User: The target is an AlpA family transcriptional regulator from Streptomyces, or possibly one domain of it: MTTPHGRDGRPLVTTDLAAYSLGMTPKRFRDWARRRHLTPAGSRPNPARGQALALWDLADITDATQDKTPAGEQTPTHAA

The starting binder is a nanobody: QVKLEESGGGLVQAGGSLRLSCAASGSISSLLHVGWFRQAPGKEREFVADILLIADVTYYADSVKGRFTIYRDNYKNTVYLQMNSLKPEDTAVYYCNALFRGLSPSYWGQGTQVTVSS

Here is the predicted structure of the unmutated complex.
Amino acid sequence: MTTPHGRDGRPLVTTDLAAYSLGMTPKRFRDWARRRHLTPAGSRPNPARGQALALWDLADITDATQDKTPAGEQTPTHAA
Amino acid sequence: QVKLEESGGGLVQAGGSLRLSCAASGSISSLLHVGWFRQAPGKEREFVADILLIADVTYYADSVKGRFTIYRDNYKNTVYLQMNSLKPEDTAVYYCNALFRGLSPSYWGQGTQVTVSS
């Protein structure tokens, strides 16, 4: 079974691993991500429980910790 | 500061084996992931393999699964990529990348050349 991959080619990670990578609980990570409008990049089936497991892109998380806006993208600099 | 040193590249015949090393030094107490990426001339860099050090959870690109093994030394800050059954398609510069808790910044090594002759 192939694992879905993020923007840098690394596999997407579970919420537990994403939260651990930031030194947070999963609950705090979900709140943190929501406030930054960060959404899961994918999901995988969880047939034992019926809920899909959210998968996250580590590159998206990294960008969110740096508070970066992608260069030259969606920037309304000429509107100022 | 963090320094990554790759080694173990070289020239090998198809079907052969090489072991790459990524040795991390400096302020590395929070080192979380080490991954290998590769870039062939004229192609985009592609993911090869990754290891989460705390649980030894490993991930592989489909193109290398079953042939390459990523693992770490339990006593050193070194991650290895054992590459078996090498093919000419594996020819590339291989880079290691380190992610730390907090995830920023990530660190890249200088790269090591792997050349597989037919």

What is the site like?

Advisor: The target's helices present nonpolar Leu17, Tyr20, Leu22 and Leu58, along with polar Ser21, Thr62, Asp63 and Thr65. A loop adds Asp8, Gly9, Arg10 and Pro11. Numbering is sequential along each chain and follows no antibody scheme. All structures and outcomes here are computed, and no experiment supports them.

User: What comes of changing binder leucine 52 to asparagine and asparagine 97 to tyrosine?

Advisor: They sit in the binding loops CDR2 and CDR3. The starting nanobody has no reliable placement on the target, so its contacts are unknown. This design ranks lower and is equally unplaced, leaving the start as the current lead.

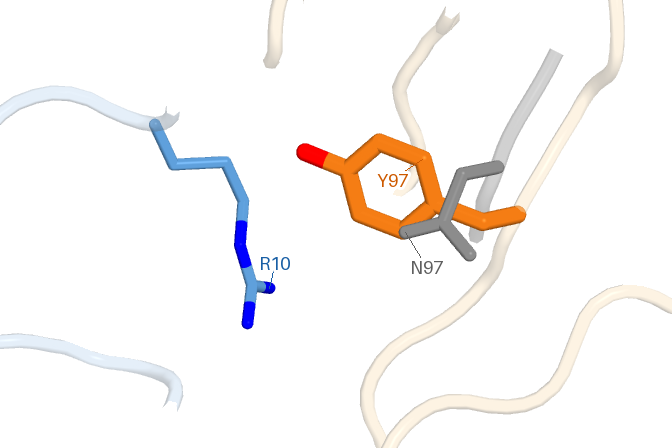
Asparagine 97 to tyrosine near target Arg10, with the old side chain gray, the new one orange and target residues blue. In every panel, a dashed line is a polar contact in that particular model; the discussion ignores those that don't recur across predictions.

User: And leucine 52 to phenylalanine with serine 104 to arginine?

Advisor: Adding a ring to CDR2 and a charge to CDR3 is predicted to be tolerated. The design ranks about level, still without a settled position, and neither replacement is kept.

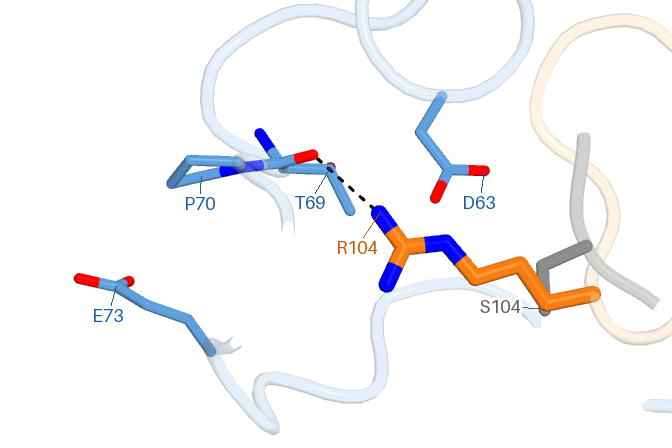
Serine 104 to arginine near target Asp63, Thr69, Pro70 and Glu73, with the old binder overlaid on the new pose.

User: What about glycine 35 to arginine and leucine 103 to isoleucine?

Advisor: CDR1 gains a long, charged side chain, while a branch moves in CDR3. The pair ranks lower, with no dependable contacts to explain why.

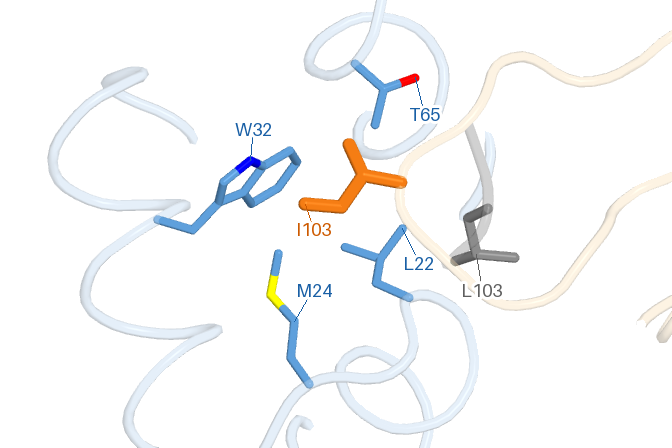
Leucine 103 to isoleucine near target Leu22, Met24, Trp32 and Thr65, with the old binder overlaid on the new pose.

User: Leucine 32 to valine with tyrosine 59 to arginine?

Advisor: Shortening a CDR1 side chain and trading a CDR2 ring for a charge is predicted to be damaging. The placement remains uncertain.

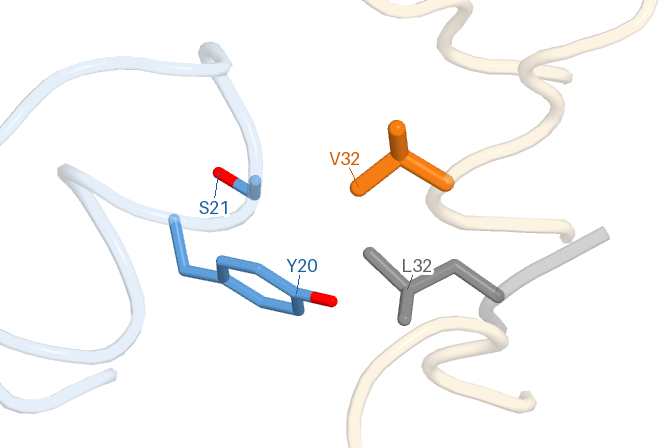
Leucine 32 to valine beside target Tyr20 and Ser21.

User: How do glycine 35 to tyrosine and serine 104 to tyrosine fare?

Advisor: Small residues in CDR1 and CDR3 both become aromatic. The design ranks below the start, and no clear interface emerges.

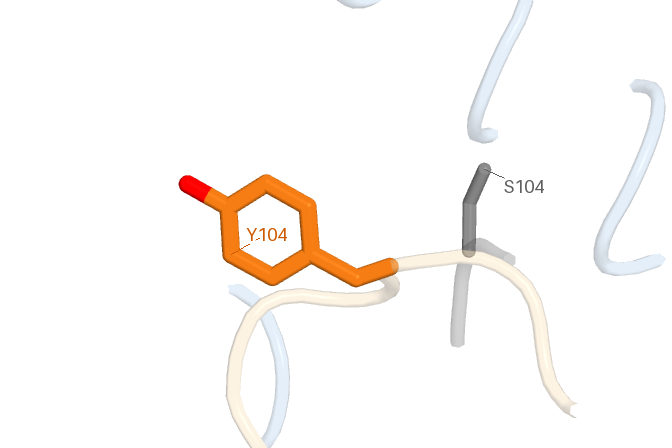
Serine 104 to tyrosine, with the old binder overlaid on the new pose and no target residue close enough to draw.

User: Arginine 101 to valine and glycine 102 to asparagine?

Advisor: CDR3 gives up a charge and a flexible glycine. This is predicted to be tolerated, but the ranking hardly moves and the pose is unresolved, so the start stays.

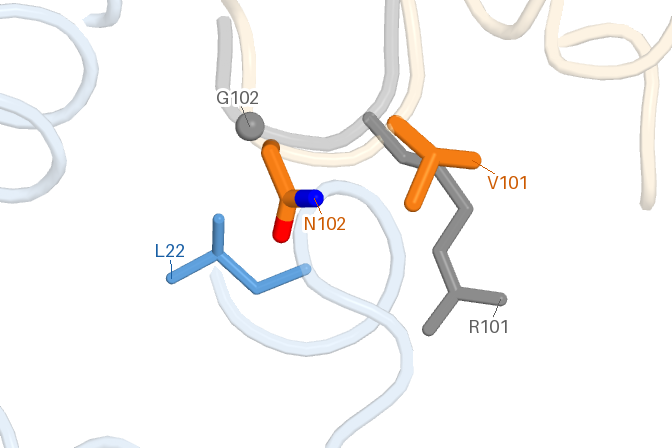
Arginine 101 to valine and glycine 102 to asparagine near target Leu22, with the old binder overlaid on the new pose.

User: Tyrosine 59 to glycine with arginine 101 to tyrosine?

Advisor: CDR2 loses a ring and CDR3 gains one. The result ranks lower, and its geometry is too uncertain to suggest a cause.

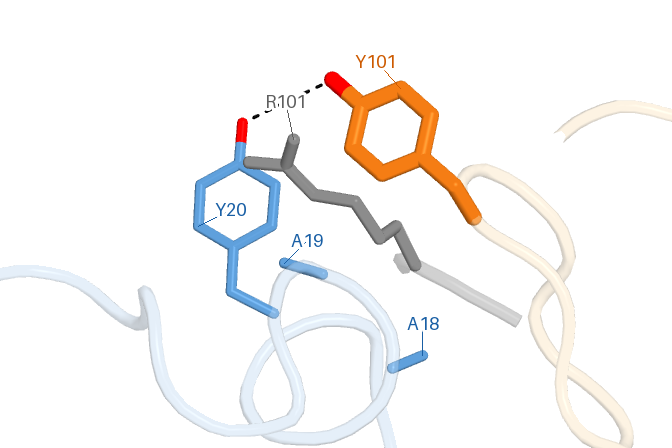
Arginine 101 to tyrosine near target Ala18, Ala19 and Tyr20, with the old binder overlaid on the new pose.

User: What about histidine 33 to leucine and leucine 52 to phenylalanine?

Advisor: These CDR1 and CDR2 positions have no known contacts beforehand. The pair is predicted to be advantageous and becomes the current lead. The nanobody now takes a definite position, with Phe52 against target Val13 and Leu17, and Leu33 grazing target Arg10 and Leu58. Added nonpolar surface probably suits this patch. Phe52 brings no gain when paired with Arg104, so it cannot take sole credit.

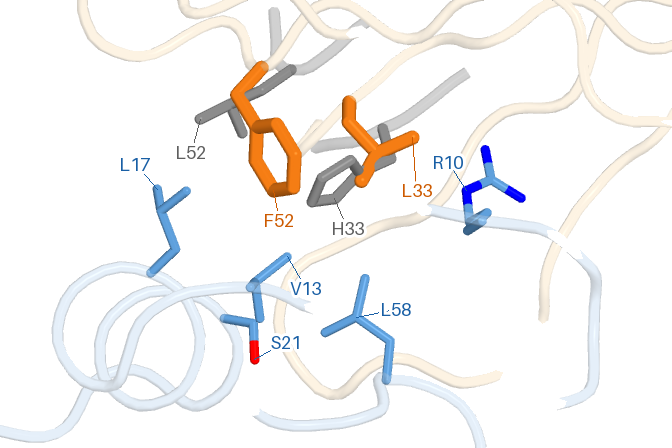
Histidine 33 to leucine and leucine 52 to phenylalanine among target Arg10, Val13, Leu17, Ser21 and Leu58.

User: Phenylalanine 52 to aspartate and isoleucine 54 to valine?

Advisor: In CDR2, Phe52 covers target Val13 and Leu17, and Ile54 meets target Tyr20. The design ranks lower and loses its defined pose. Placing a carboxylate against nonpolar residues is a likely cost, though the shorter valine may contribute.

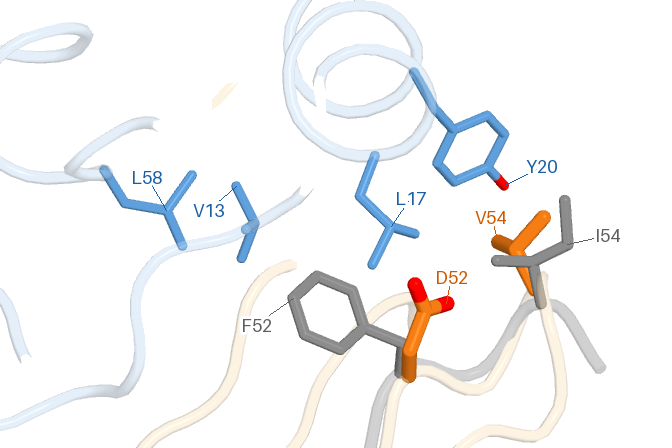
Phenylalanine 52 to aspartate and isoleucine 54 to valine, overlaid on the earlier pose near target Val13, Leu17, Tyr20 and Leu58.

User: Aspartate 50 to valine with tyrosine 59 to isoleucine?

Advisor: Asp50 in CDR2 forms a salt bridge with target Arg10, while Tyr59 rests on target Pro11 and Leu17. The pair is predicted to be severely damaging. No reliable placement survives, plausibly because valine cannot balance the arginine's charge.

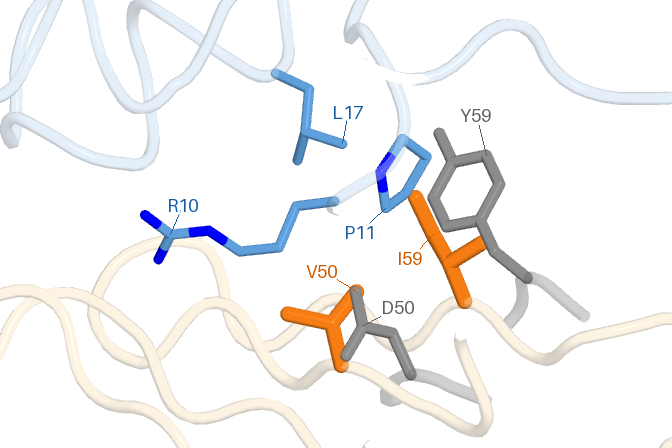
Aspartate 50 to valine and tyrosine 59 to isoleucine beside target Arg10, Pro11 and Leu17.

User: And tyrosine 59 to isoleucine with proline 105 to glycine?

Advisor: Tyr59 has those same partners, and Pro105 in CDR3 makes no lasting contact. This design ranks far higher and becomes the current lead. Ile59 only brushes target Leu17, but the Gly105 backbone hydrogen bonds to target Asp63. The nanobody shifts: Phe52 gains target Ser21 and Leu58, Leu32 moves from target Tyr20 and Ser21 to Leu22, and framework Phe47 leaves target Gly9.

Glycine offers flexibility and a backbone NH that proline lacks, which may allow this fit, although neither replacement is tested alone. Since Ile59 is acceptable here, suspicion for the previous drop falls on losing Asp50.

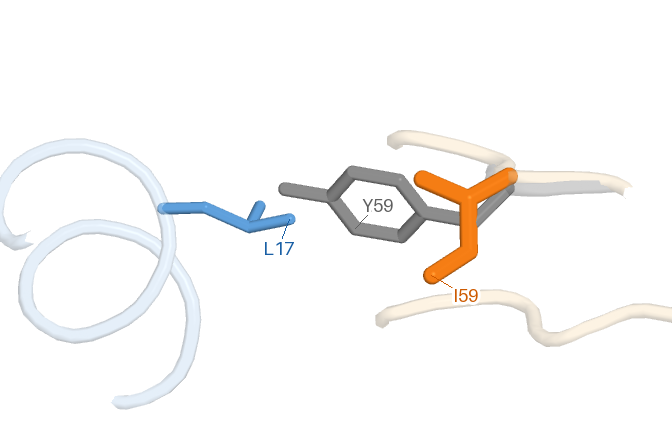
Tyrosine 59 to isoleucine near target Leu17, with the old binder overlaid on the new pose.

User: Leucine 33 to arginine and phenylalanine 52 to leucine?

Advisor: Leu33 now lies against target Arg10, and Phe52 against target Leu17, Ser21 and Leu58. The design ranks lower. Arg33 hydrogen bonds to target Thr62 but sits close to target Arg10, and Leu52 misses target Leu58. The pose shifts, altering several other contacts. Repulsion between the arginines and reduced packing could both matter.

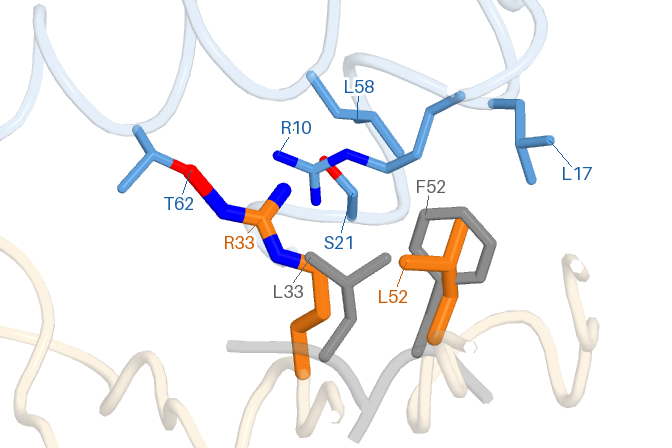
Leucine 33 to arginine and phenylalanine 52 to leucine among target Arg10, Leu17, Ser21, Leu58 and Thr62.

User: What of leucine 32 to isoleucine and leucine 99 to isoleucine?

Advisor: Leu32 touches target Leu22, and Leu99 in CDR3 spans target Arg10, Leu58 and Thr62. The replacements are predicted to be damaging. Ile32 has no consistent partner, and Ile99 retains only target Thr62. Isoleucine matches leucine in size but branches nearer the backbone, so shape seems to count.

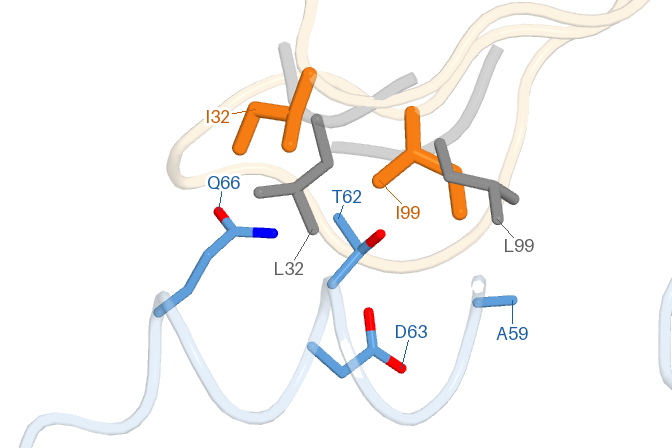
Leucine 32 to isoleucine and leucine 99 to isoleucine near target Ala59, Thr62, Asp63 and Gln66, with the old binder overlaid on the new pose.

User: Phenylalanine 52 to glycine with arginine 101 to leucine?

Advisor: Phe52 contacts target Leu17, Ser21 and Leu58, while Arg101 hydrogen bonds to the backbone of target Leu22. This ranks far lower. Gly52 makes no stable contact, Leu101 meets target Thr65, and Leu32 picks up target Ser21. Removing the ring probably leaves a gap, and the lost hydrogen bond may add to the cost.

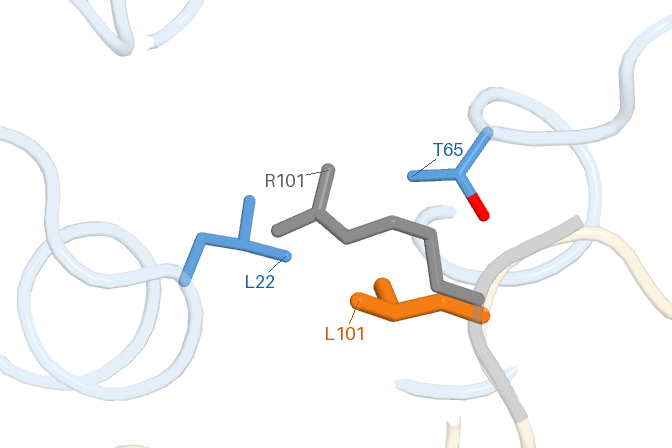
Arginine 101 to leucine beside target Leu22 and Thr65.

User: Aspartate 50 to glutamate and alanine 55 to asparagine?

Advisor: Asp50 pairs with target Arg10, and Ala55, also in CDR2, sits against target Tyr20. The design ranks below the current lead. Glu50 keeps the salt bridge, but Asn55 only skims target Leu17 and Tyr20. Ile54 loses target Leu22, while Ser106 gains a hydrogen bond to target Asp8. Looser CDR2 packing may outweigh that bond.

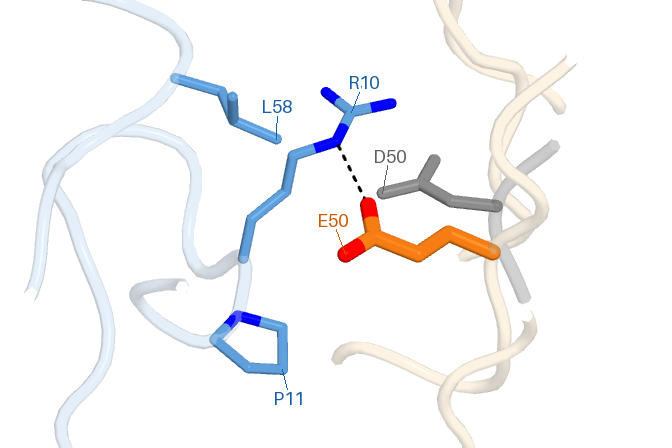
Aspartate 50 to glutamate beside target Arg10, Pro11 and Leu58.

User: How about leucine 33 to histidine and valine 57 to lysine?

Advisor: Leu33 touches target Arg10, and Val57 in CDR2 touches target Leu17. The pair is predicted to be strongly advantageous and becomes the current lead. The restored His33 hydrogen bonds to target Ser21 and lies against both it and target Leu58. Lys57 and Phe52 reach target Tyr20, Leu32 adds target Thr62, and Leu99 adds target Ala59.

In this pose, histidine's polar ring seems suited to a hydroxyl beside a nonpolar patch, and lysine's long chain can lie along an aromatic ring. Their contributions cannot be separated.

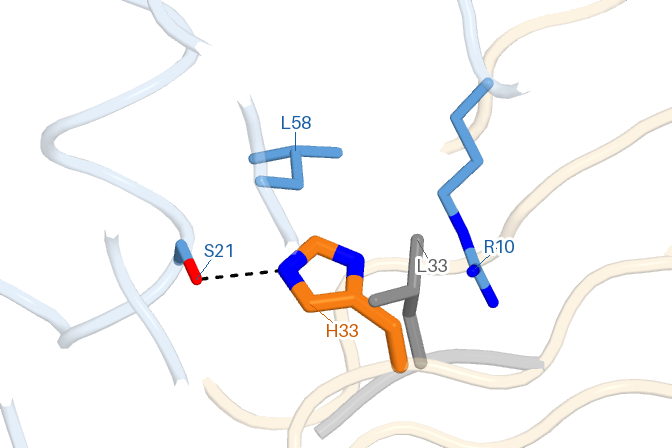
Leucine 33 to histidine beside target Arg10, Ser21 and Leu58.

User: Alanine 55 to leucine with alanine 98 to tryptophan?

Advisor: Ala55 rests on target Tyr20, and Ala98 in CDR3 just reaches target Arg10. The design ranks far lower and has no trustworthy pose. Either larger side chain might crowd the interface or distort its loop.

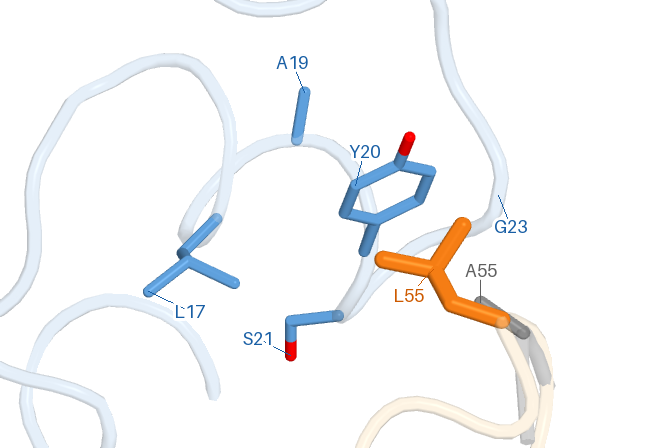
Alanine 55 to leucine, overlaid on the earlier pose near target Leu17, Tyr20 and Ser21.

User: Leucine 32 to phenylalanine and isoleucine 54 to valine?

Advisor: Both contact target Leu22, and Leu32 also meets target Thr62. The combination is predicted to be very damaging. Phe32 spreads over target Ser21, Leu22, Ile61 and Thr62, and Val54 moves to target Ser21. However, His33 loses its hydrogen bond to that serine, and Phe52 loses target Tyr20. The new packing may come at its neighbors' expense.

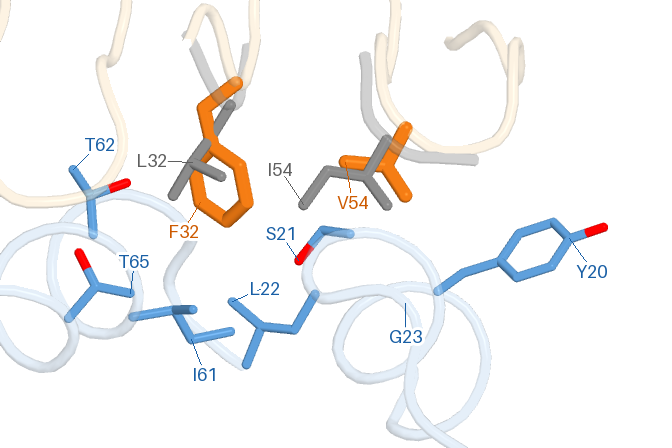
Leucine 32 to phenylalanine and isoleucine 54 to valine among target Tyr20, Ser21, Leu22, Ile61 and Thr62.

User: Glycine 35 to tryptophan with lysine 57 to isoleucine?

Advisor: Gly35 lightly touches target Arg10, and Lys57 leans on target Tyr20. This ranks far lower, and the nanobody can no longer be placed reliably. Tryptophan may lack room beside the arginine, though losing the lysine could also hurt.

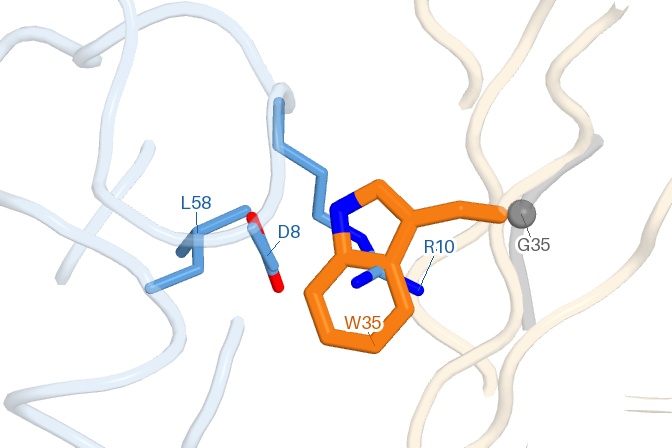
Glycine 35 to tryptophan, overlaid on the earlier pose near target Asp8, Arg10 and Leu58.

User: Which design ranks highest overall?

Advisor: It is the one carrying leucine 52 to phenylalanine, valine 57 to lysine, tyrosine 59 to isoleucine and proline 105 to glycine, with the original His33 restored. It ranks far above the start and has a confidently predicted interface.

Its sequence is: QVKLEESGGGLVQAGGSLRLSCAASGSISSLLHVGWFRQAPGKEREFVADIFLIADKTIYADSVKGRFTIYRDNYKNTVYLQMNSLKPEDTAVYYCNALFRGLSGSYWGQGTQVTVSS

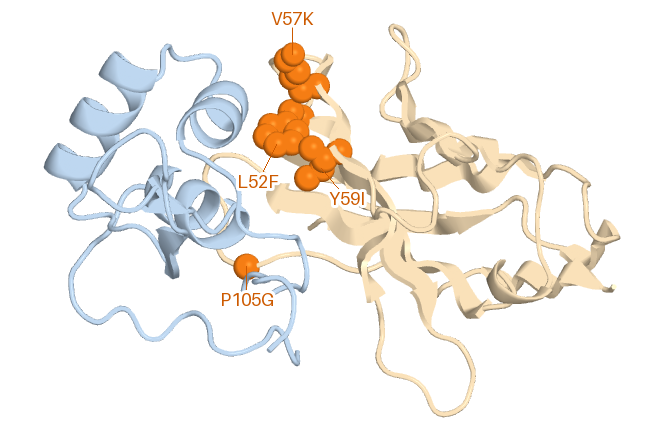
The final complex, with the target pale blue, the binder pale orange and side chains that differ from the start as orange spheres.

User: So what does this target want from a binder?

Advisor: The predictions favor surrounding target Arg10, with a salt bridge from binder Asp50, hydrogen bonds from Asn97, and packing from Leu99 and framework Phe37 and Phe47. Against the target's helices, they favor an aromatic ring at binder position 52, leucines at 32 and 99, and a histidine at 33 that bonds to target Ser21. Binder Ala55 and Lys57 cover target Tyr20, Ile54 meets target Leu22, and Ile59 meets target Pro11. The backbones of binder Gly102 and Gly105 bond to target Thr65 and Asp63, respectively.

Because the replacements come in pairs, the cautions are inferences. On the binder, the predictions argue against losing the acid at 50, shrinking or charging 52, putting a positive charge at 33, branching near the backbone at 32 and 99, and adding bulk at 32, 35, 55 or 98.